Designing a minibinder against Ropporin-1-like protein

Target, Ropporin-1-like protein from Spiralia: MERFQELCRIGNFVGTCEWRHFLAVAASDLCATLAETLKLICELLTSDPEGGPARISFETWLDFYRYLGKLDEISDAHINHVMTYLTFDIASQEGMIMPRNFMHPECPKLNPRD

Starting binder: SKVSVKILDEIAEEVKKDLKKAGIKDGDVFSTAKTAEKMKKALLKRMKEKGISEKDRKKMEKNMNRIIKFIKYNQ

Co-folded model of the target and the binder:
Amino acid sequence: MERFQELCRIGNFVGTCEWRHFLAVAASDLCATLAETLKLICELLTSDPEGGPARISFETWLDFYRYLGKLDEISDAHINHVMTYLTFDIASQEGMIMPRNFMHPECPKLNPRD
Amino acid sequence: SKVSVKILDEIAEEVKKDLKKAGIKDGDVFSTAKTAEKMKKALLKRMKEKGISEKDRKKMEKNMNRIIKFIKYNQ
């Protein structure tokens, strides 16, 4: 419940809920892999809806990753390893993350069991 | 069929139309547990019609139930 309340804050359910935020939270575990799930979330919540590459703030992405990783029982050590890699990888992206960052072959698998 | 943003958007638009026919405006859908329950039922029906698997529909239903519980607790 505590972690779900955080996910709802990310989805902006306080006050008027927007449909894409609802879909992001509700669809949060529907894909075959965690990377595909987070790609879907990026596409739903993108800051650039005009057809550019889907991108969201890294803070938002991490909140989704931590929540979903907890559900999949991914260790804190592995989550921190991924976070450290991505923090370095996106340093020039003004705090934004795109699917190409966490789906890149050099990125540690988001869920090691995938 | 595979879950994608395109399919989810199509389902959401159909559900919005279903809810408008029932007198529920887009801005009011998530305001109470009662309106969100109606949205959930319509959404699951439209997901089935679009060929979303039972496995994925059950996951979506579980997540929607948790969201509706959150709405109920905070209304």
């Amino acid at each position: 419940m505590e972690r779900f309340q955080e996910l709802c804050r990310i989805g902006n359910f306080v006050g008027t809920c927007e449909w894409r935020h609802f879909l992001a939270v509700a669809a949060s575990d529907l894909c075959a892999t965690l990377a595909e799930t987070l790609k879907l979330i990026c596409e739903l919540l993108t800051s650039d809806p005009e057809g550019g590459p889907a991108r969201i703030s890294f803070e938002t992405w991490l909140d989704f990753y931590r929540y979903l990783g907890k559900l999949d029982e991914i260790s804190d050590a592995h989550i921190n390893h991924v976070m450290t890699y991505l923090t370095f990888d996106i340093a020039s992206q003004e705090g934004m993350i795109m699917p190409r960052n966490f789906m890149h072959p050099e990125c540690p698998k988001l869920n090691p069991r995938d | 069929s595979k879950v994608s943003v395109k399919i989810l958007d199509e389902i959401a638009e159909e559900v919005k139309k279903d809810l408008k026919k029932a007198g529920i405006k887009d801005g009011d859908v998530f305001s109470t547990a009662k309106t969100a329950e109606k949205m959930k039922k319509a959404l699951l029906k439209r997901m089935k019609e679009k060929g979303i698997s039972e496995k994925d529909r059950k996951k979506m239903e579980k997540n929607m139930n948790r969201i509706i519980k959150f709405i109920k607790y905070n209304q």

All structures and binding changes here are a computational model's predictions, not experimental observations.

1. Relative to the starting binder, would L43I be expected to raise or lower binding? Prediction: Raise it, most likely. L43, in binder helix 2, only grazes target W19 and F22, whereas isoleucine settles against F22, perhaps because its branched shape fits better. Binder loop residues D28 and F30 also gain backbone hydrogen bonds to target W19 and C17, although binder L8 loses target L40. This design becomes the parent for further mutations.

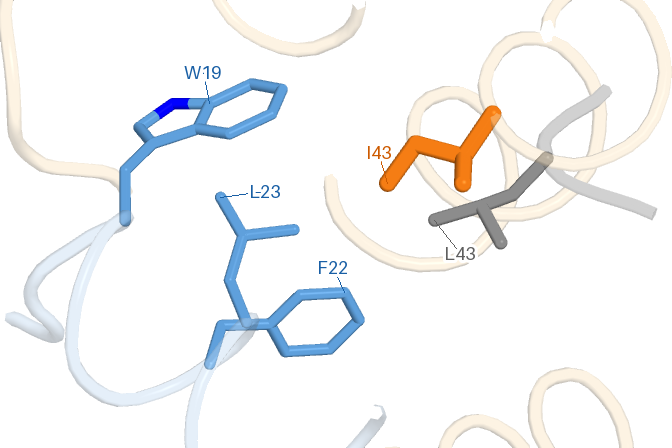
L43I beside target W19, F22 and L23, with the old side chain gray, the new one orange and target residues blue. Each close-up shows one of several predicted models, with close polar atoms joined by dashes; the text follows the consensus of the predictions, so the two can differ.

2. Is K59V with N63Q likely to strengthen the parent's binding? Prediction: No, it probably weakens it greatly. In binder helix 3, K59 hydrogen-bonds to the backbone of target D29, and N63 to D29 and the backbone of target A26. Valine has no side-chain donor, and the longer glutamine merely rests on A26. The binder shifts, plausibly for want of these bonds. The parent stays.

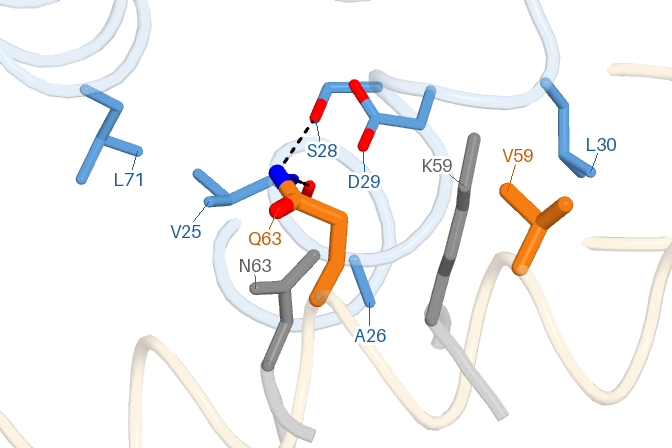
K59V and N63Q near target A26, D29 and L30.

3. Is V5L predicted to be favourable or unfavourable for binding? Prediction: Unfavourable. V5, in binder helix 1, lies against target E43 and L44; leucine keeps only E43. Binder L8 and M60 gain contacts with target L40 and L30, so the contacts do not clearly explain the decline. The mutation is dropped.

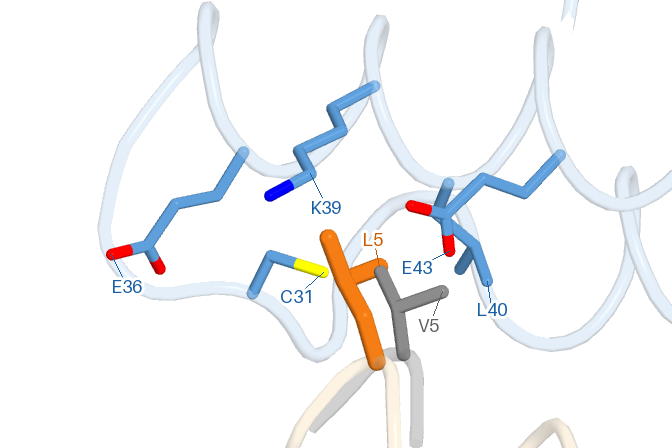
V5L near target K39, L40 and E43, with the old binder laid onto the new pose.

4. Do F30I and N63A together leave predicted affinity intact? Prediction: No, it drops sharply. In the parent, binder loop residue F30 covers target C17, W19 and F22, while N63 bonds to target A26 and D29. Alanine cannot make those side-chain bonds, a possible cause, but the variant has no reliable placement to inspect. Neither mutation is kept.

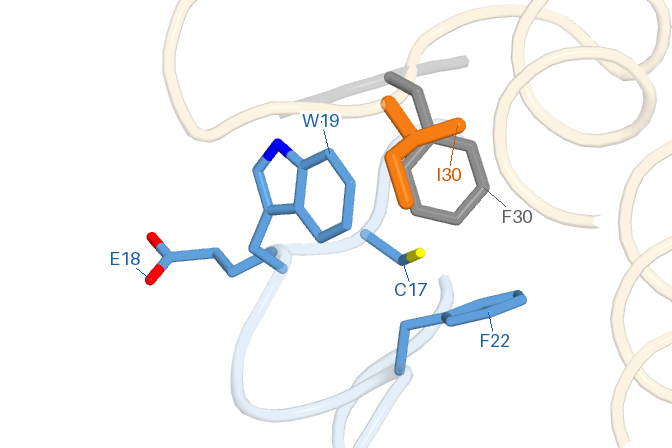
F30I beside target C17, W19 and F22.

5. After V5E and K59H, is binding expected to go down? Prediction: Yes, a long way. Binder E5 trades contact with target E43 and L44 for E36 and K39, forming a salt bridge with K39 but sitting near the like-charged E43. Binder H59 still touches target D29 and L30 and hydrogen-bonds to D29. Repulsion may outweigh the new bridge, though neither mutation is isolated. The parent stays.

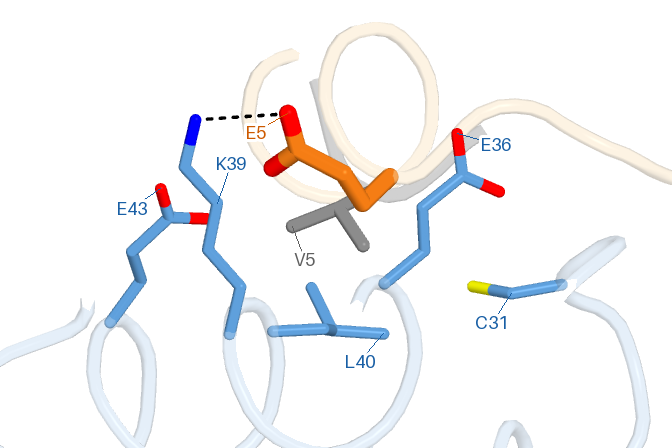
V5E near target E36, K39 and E43, with the old binder laid onto the new pose.

6. Is F30W with I43Q likely to be neutral for binding? Prediction: No, it is highly detrimental. Tryptophan adds bulk where binder F30 meets target C17, W19 and F22, and glutamine puts a polar amide where binder I43 meets the F22 ring. Either could disturb this hydrophobic patch, but the modelled complex is too uncertain to tell. Both are discarded.

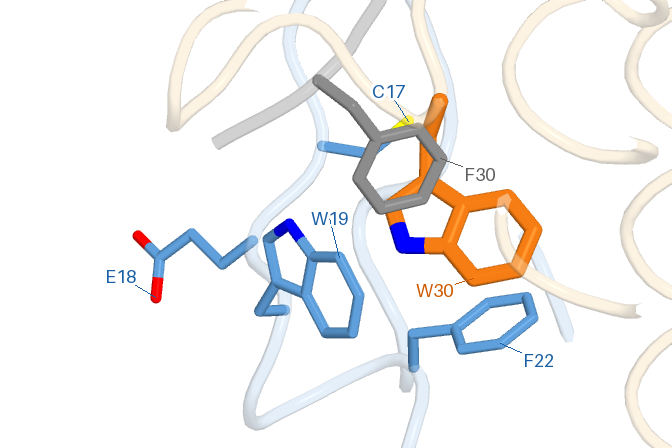
F30W beside target C17, W19 and F22, with the variant laid onto the parent's pose.

7. Would I67A with I71V be expected to raise or lower binding relative to the parent? Prediction: Lower it, most likely by a lot. I67, in binder helix 3, contacts target F13, F22, V25 and A26; alanine reaches only F22. Binder position 71 goes from brushing target F13 and C17 to brushing C17 alone. Shrinking both probably leaves a hydrophobic hollow underfilled. The parent is retained.

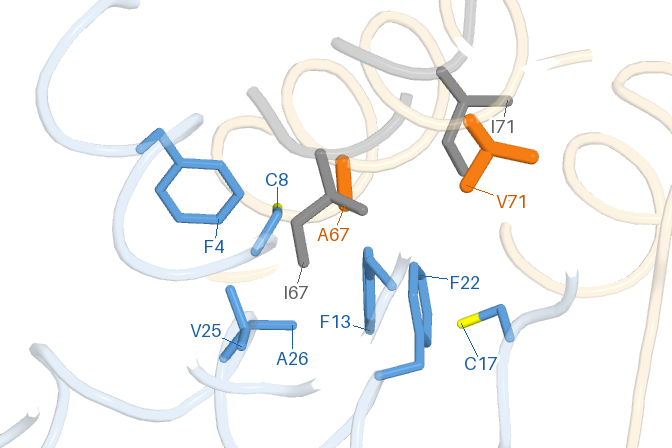
I67A and I71V among target F13, C17, F22, V25 and A26.

8. Is R66N with F70L likely to strengthen binding? Prediction: No, it probably weakens it. In binder helix 3, N66 removes a positive charge near target R3 and touches target F4. Leucine at 70 keeps target C8 but exchanges F13 and V14 for F4 and Q5. Losing the ring's contact with F13 may cost more than the charge relief gains. Neither is adopted.

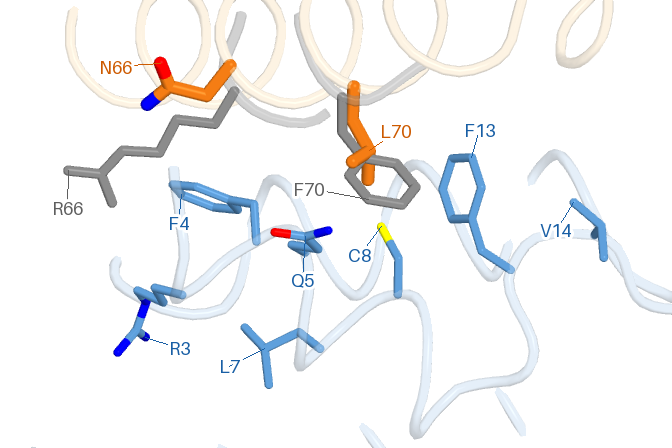
R66N and F70L near target R3, F4, C8, F13 and V14.

9. Are K16R and M60I together predicted to be favourable or unfavourable? Prediction: Strongly unfavourable. R16, in binder helix 1, lies on target W19 as lysine does. I60, in helix 3, keeps target A26 and A27 and adds L30. These contacts offer no explanation, though elsewhere binder V5 loses target L44 and binder D9 loses its salt bridge to target R20. The parent stays.

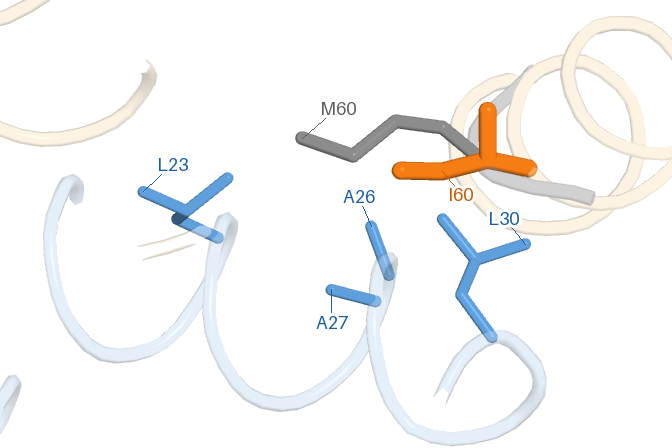
M60I beside target L23, A26, A27 and L30.

10. Do M64Y and F70Y leave predicted affinity intact? Prediction: No, it falls steeply. In the parent's helix 3, M64 meets target F22, and F70 meets target C8, F13 and V14. The tyrosines bring hydroxyls to nonpolar sites, plus a rigid ring at 64. That may fit poorly, but no trustworthy pose emerges to confirm it. Both are dropped.

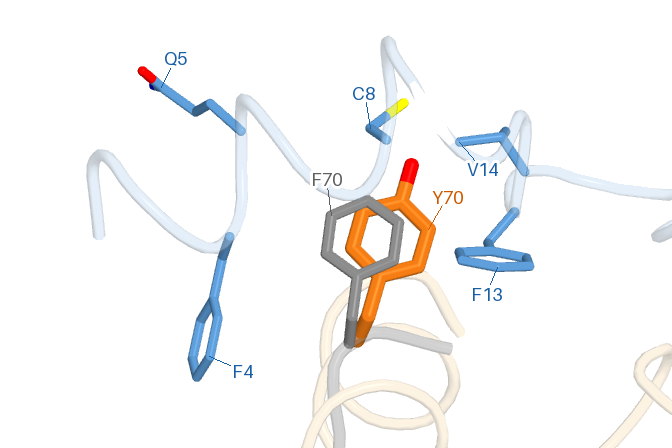
F70Y near target C8, F13 and V14, with the variant laid onto the parent's pose.

11. After F30Q and D56E, is binding expected to go down? Prediction: No, it goes up instead. Binder Q30 gives up the ring's packing on target C17, W19 and F22 but keeps the backbone hydrogen bond to C17. E56, in helix 3, touches target L30 as aspartate does. Binder V3 gains a backbone bond to L30, L8 regains target L40, and V5 moves from target E43 and L44 to E36, while D9 loses its bridge to target R20. This reseating may explain the gain, which neither mutation can claim alone. The design, still carrying L43I, becomes the parent.

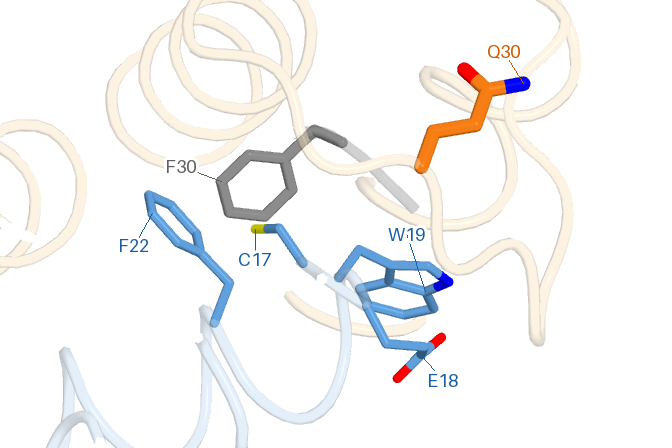
F30Q beside target C17, W19 and F22.

12. Is D26R with K59L likely to be neutral for binding? Prediction: No, it is very detrimental. Binder loop residue D26 hydrogen-bonds to target W19 and forms a salt bridge with target R20. Arginine loses both, touches target E18 and brings a like charge near R20. Binder L59 keeps target L30 but loses D29. The charge reversal is a plausible contributor. The parent stays.

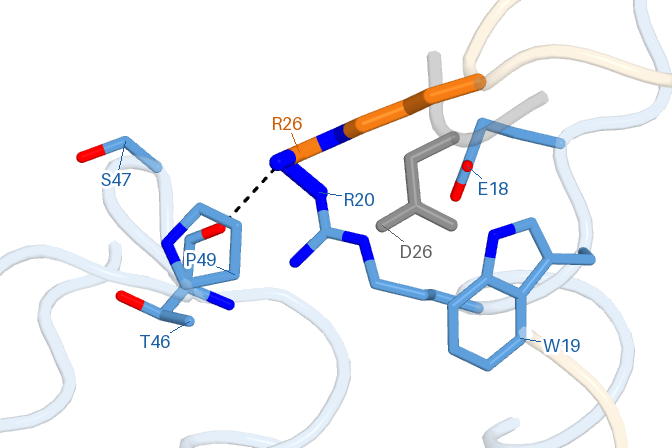
D26R near target E18, W19 and R20.

13. Relative to the parent, would M60W be expected to raise or lower binding? Prediction: Lower it, most likely by a wide margin. Tryptophan touches target A26, A27 and L30, as methionine does, but binder V3 loses its packing and backbone bond with L30, and binder V5 loses target E36. The bulky ring may push the binder's N-terminal segment away. M60 is retained.

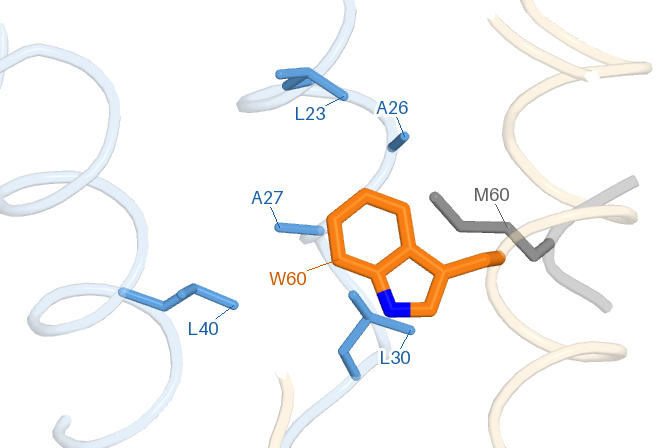
M60W beside target A26, A27, L30 and L40.

14. Is V15L likely to strengthen binding? Prediction: No, it probably weakens it. Both residues rest on target W19 from binder helix 1. With leucine, however, binder V29 and S31 lose their hold on target G15 and T16, including a hydrogen bond, suggesting that the extra bulk displaces this binder loop. V15 stays.

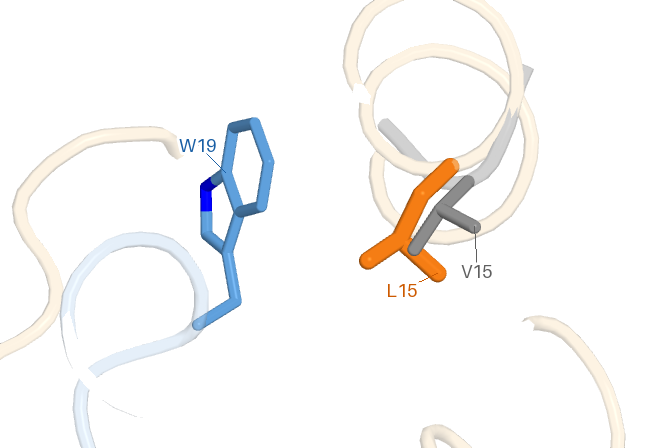
V15L beside target W19.

15. Is M64V predicted to be favourable or unfavourable? Prediction: Very unfavourable. Valine still meets target F22, though binder V15 loses target W19. The contacts hardly explain so large a fall; a short, beta-branched residue may fill the space poorly or destabilise helix 3. The mutation is discarded.

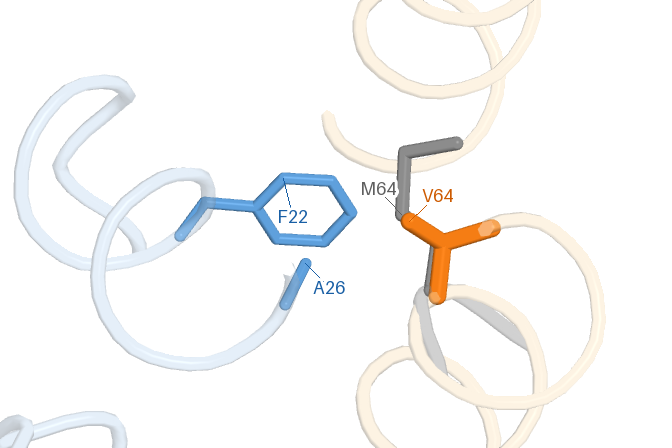
M64V beside target F22 and A26.

16. Do D26R and N63Q leave predicted affinity intact? Prediction: No, it drops heavily. Arginine replaces the binder's acidic partner for target R20, and glutamine lengthens the side chain that bonds to target A26 and D29. The variant cannot be placed reliably, so its contacts are unknown. Both mutations also accompany large losses in other pairings, but neither is tested alone. The parent stays.

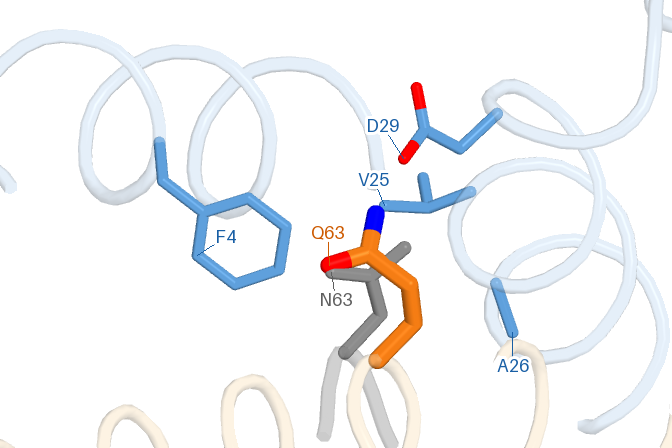
N63Q near target F4, V25, A26 and D29.

The best design comes from trial 11, carries L43I, F30Q and D56E, and is predicted to bind far better than the start, with a confidently modelled interface.

Final binder: SKVSVKILDEIAEEVKKDLKKAGIKDGDVQSTAKTAEKMKKAILKRMKEKGISEKERKKMEKNMNRIIKFIKYNQ

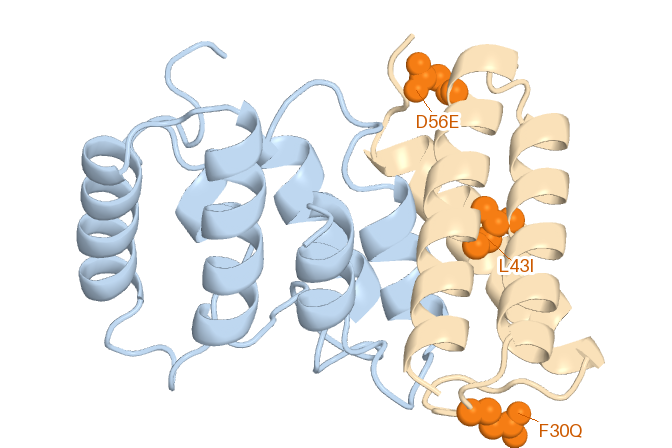
The final complex, with the target pale blue, the binder pale orange and side chains that differ from the start shown as orange spheres.

The predictions favor closely fitted hydrophobic side chains on the target's nonpolar face: binder V15 on target W19, I43 and M64 on F22, M60 on A26, A27 and L30, and I67 and F70 around F13. Near the binder's N-terminus, they prefer valine at 5, beside target L40.

Among polar positions, they favor an acidic D26 facing target R20, a short amide at 63 bonding to target A26 and D29, and lysine at 59, although these preferences rest on paired mutations. Binder position 30 need not be aromatic: glutamine, accompanied by E56, keeps the backbone bond to target C17.

The predictions argue against extra bulk at binder positions 5, 15 and 60 and against valine at 64. Less directly, they discourage shrinking 67, replacing the phenylalanine at 70, and placing like charges beside target R20 or E43.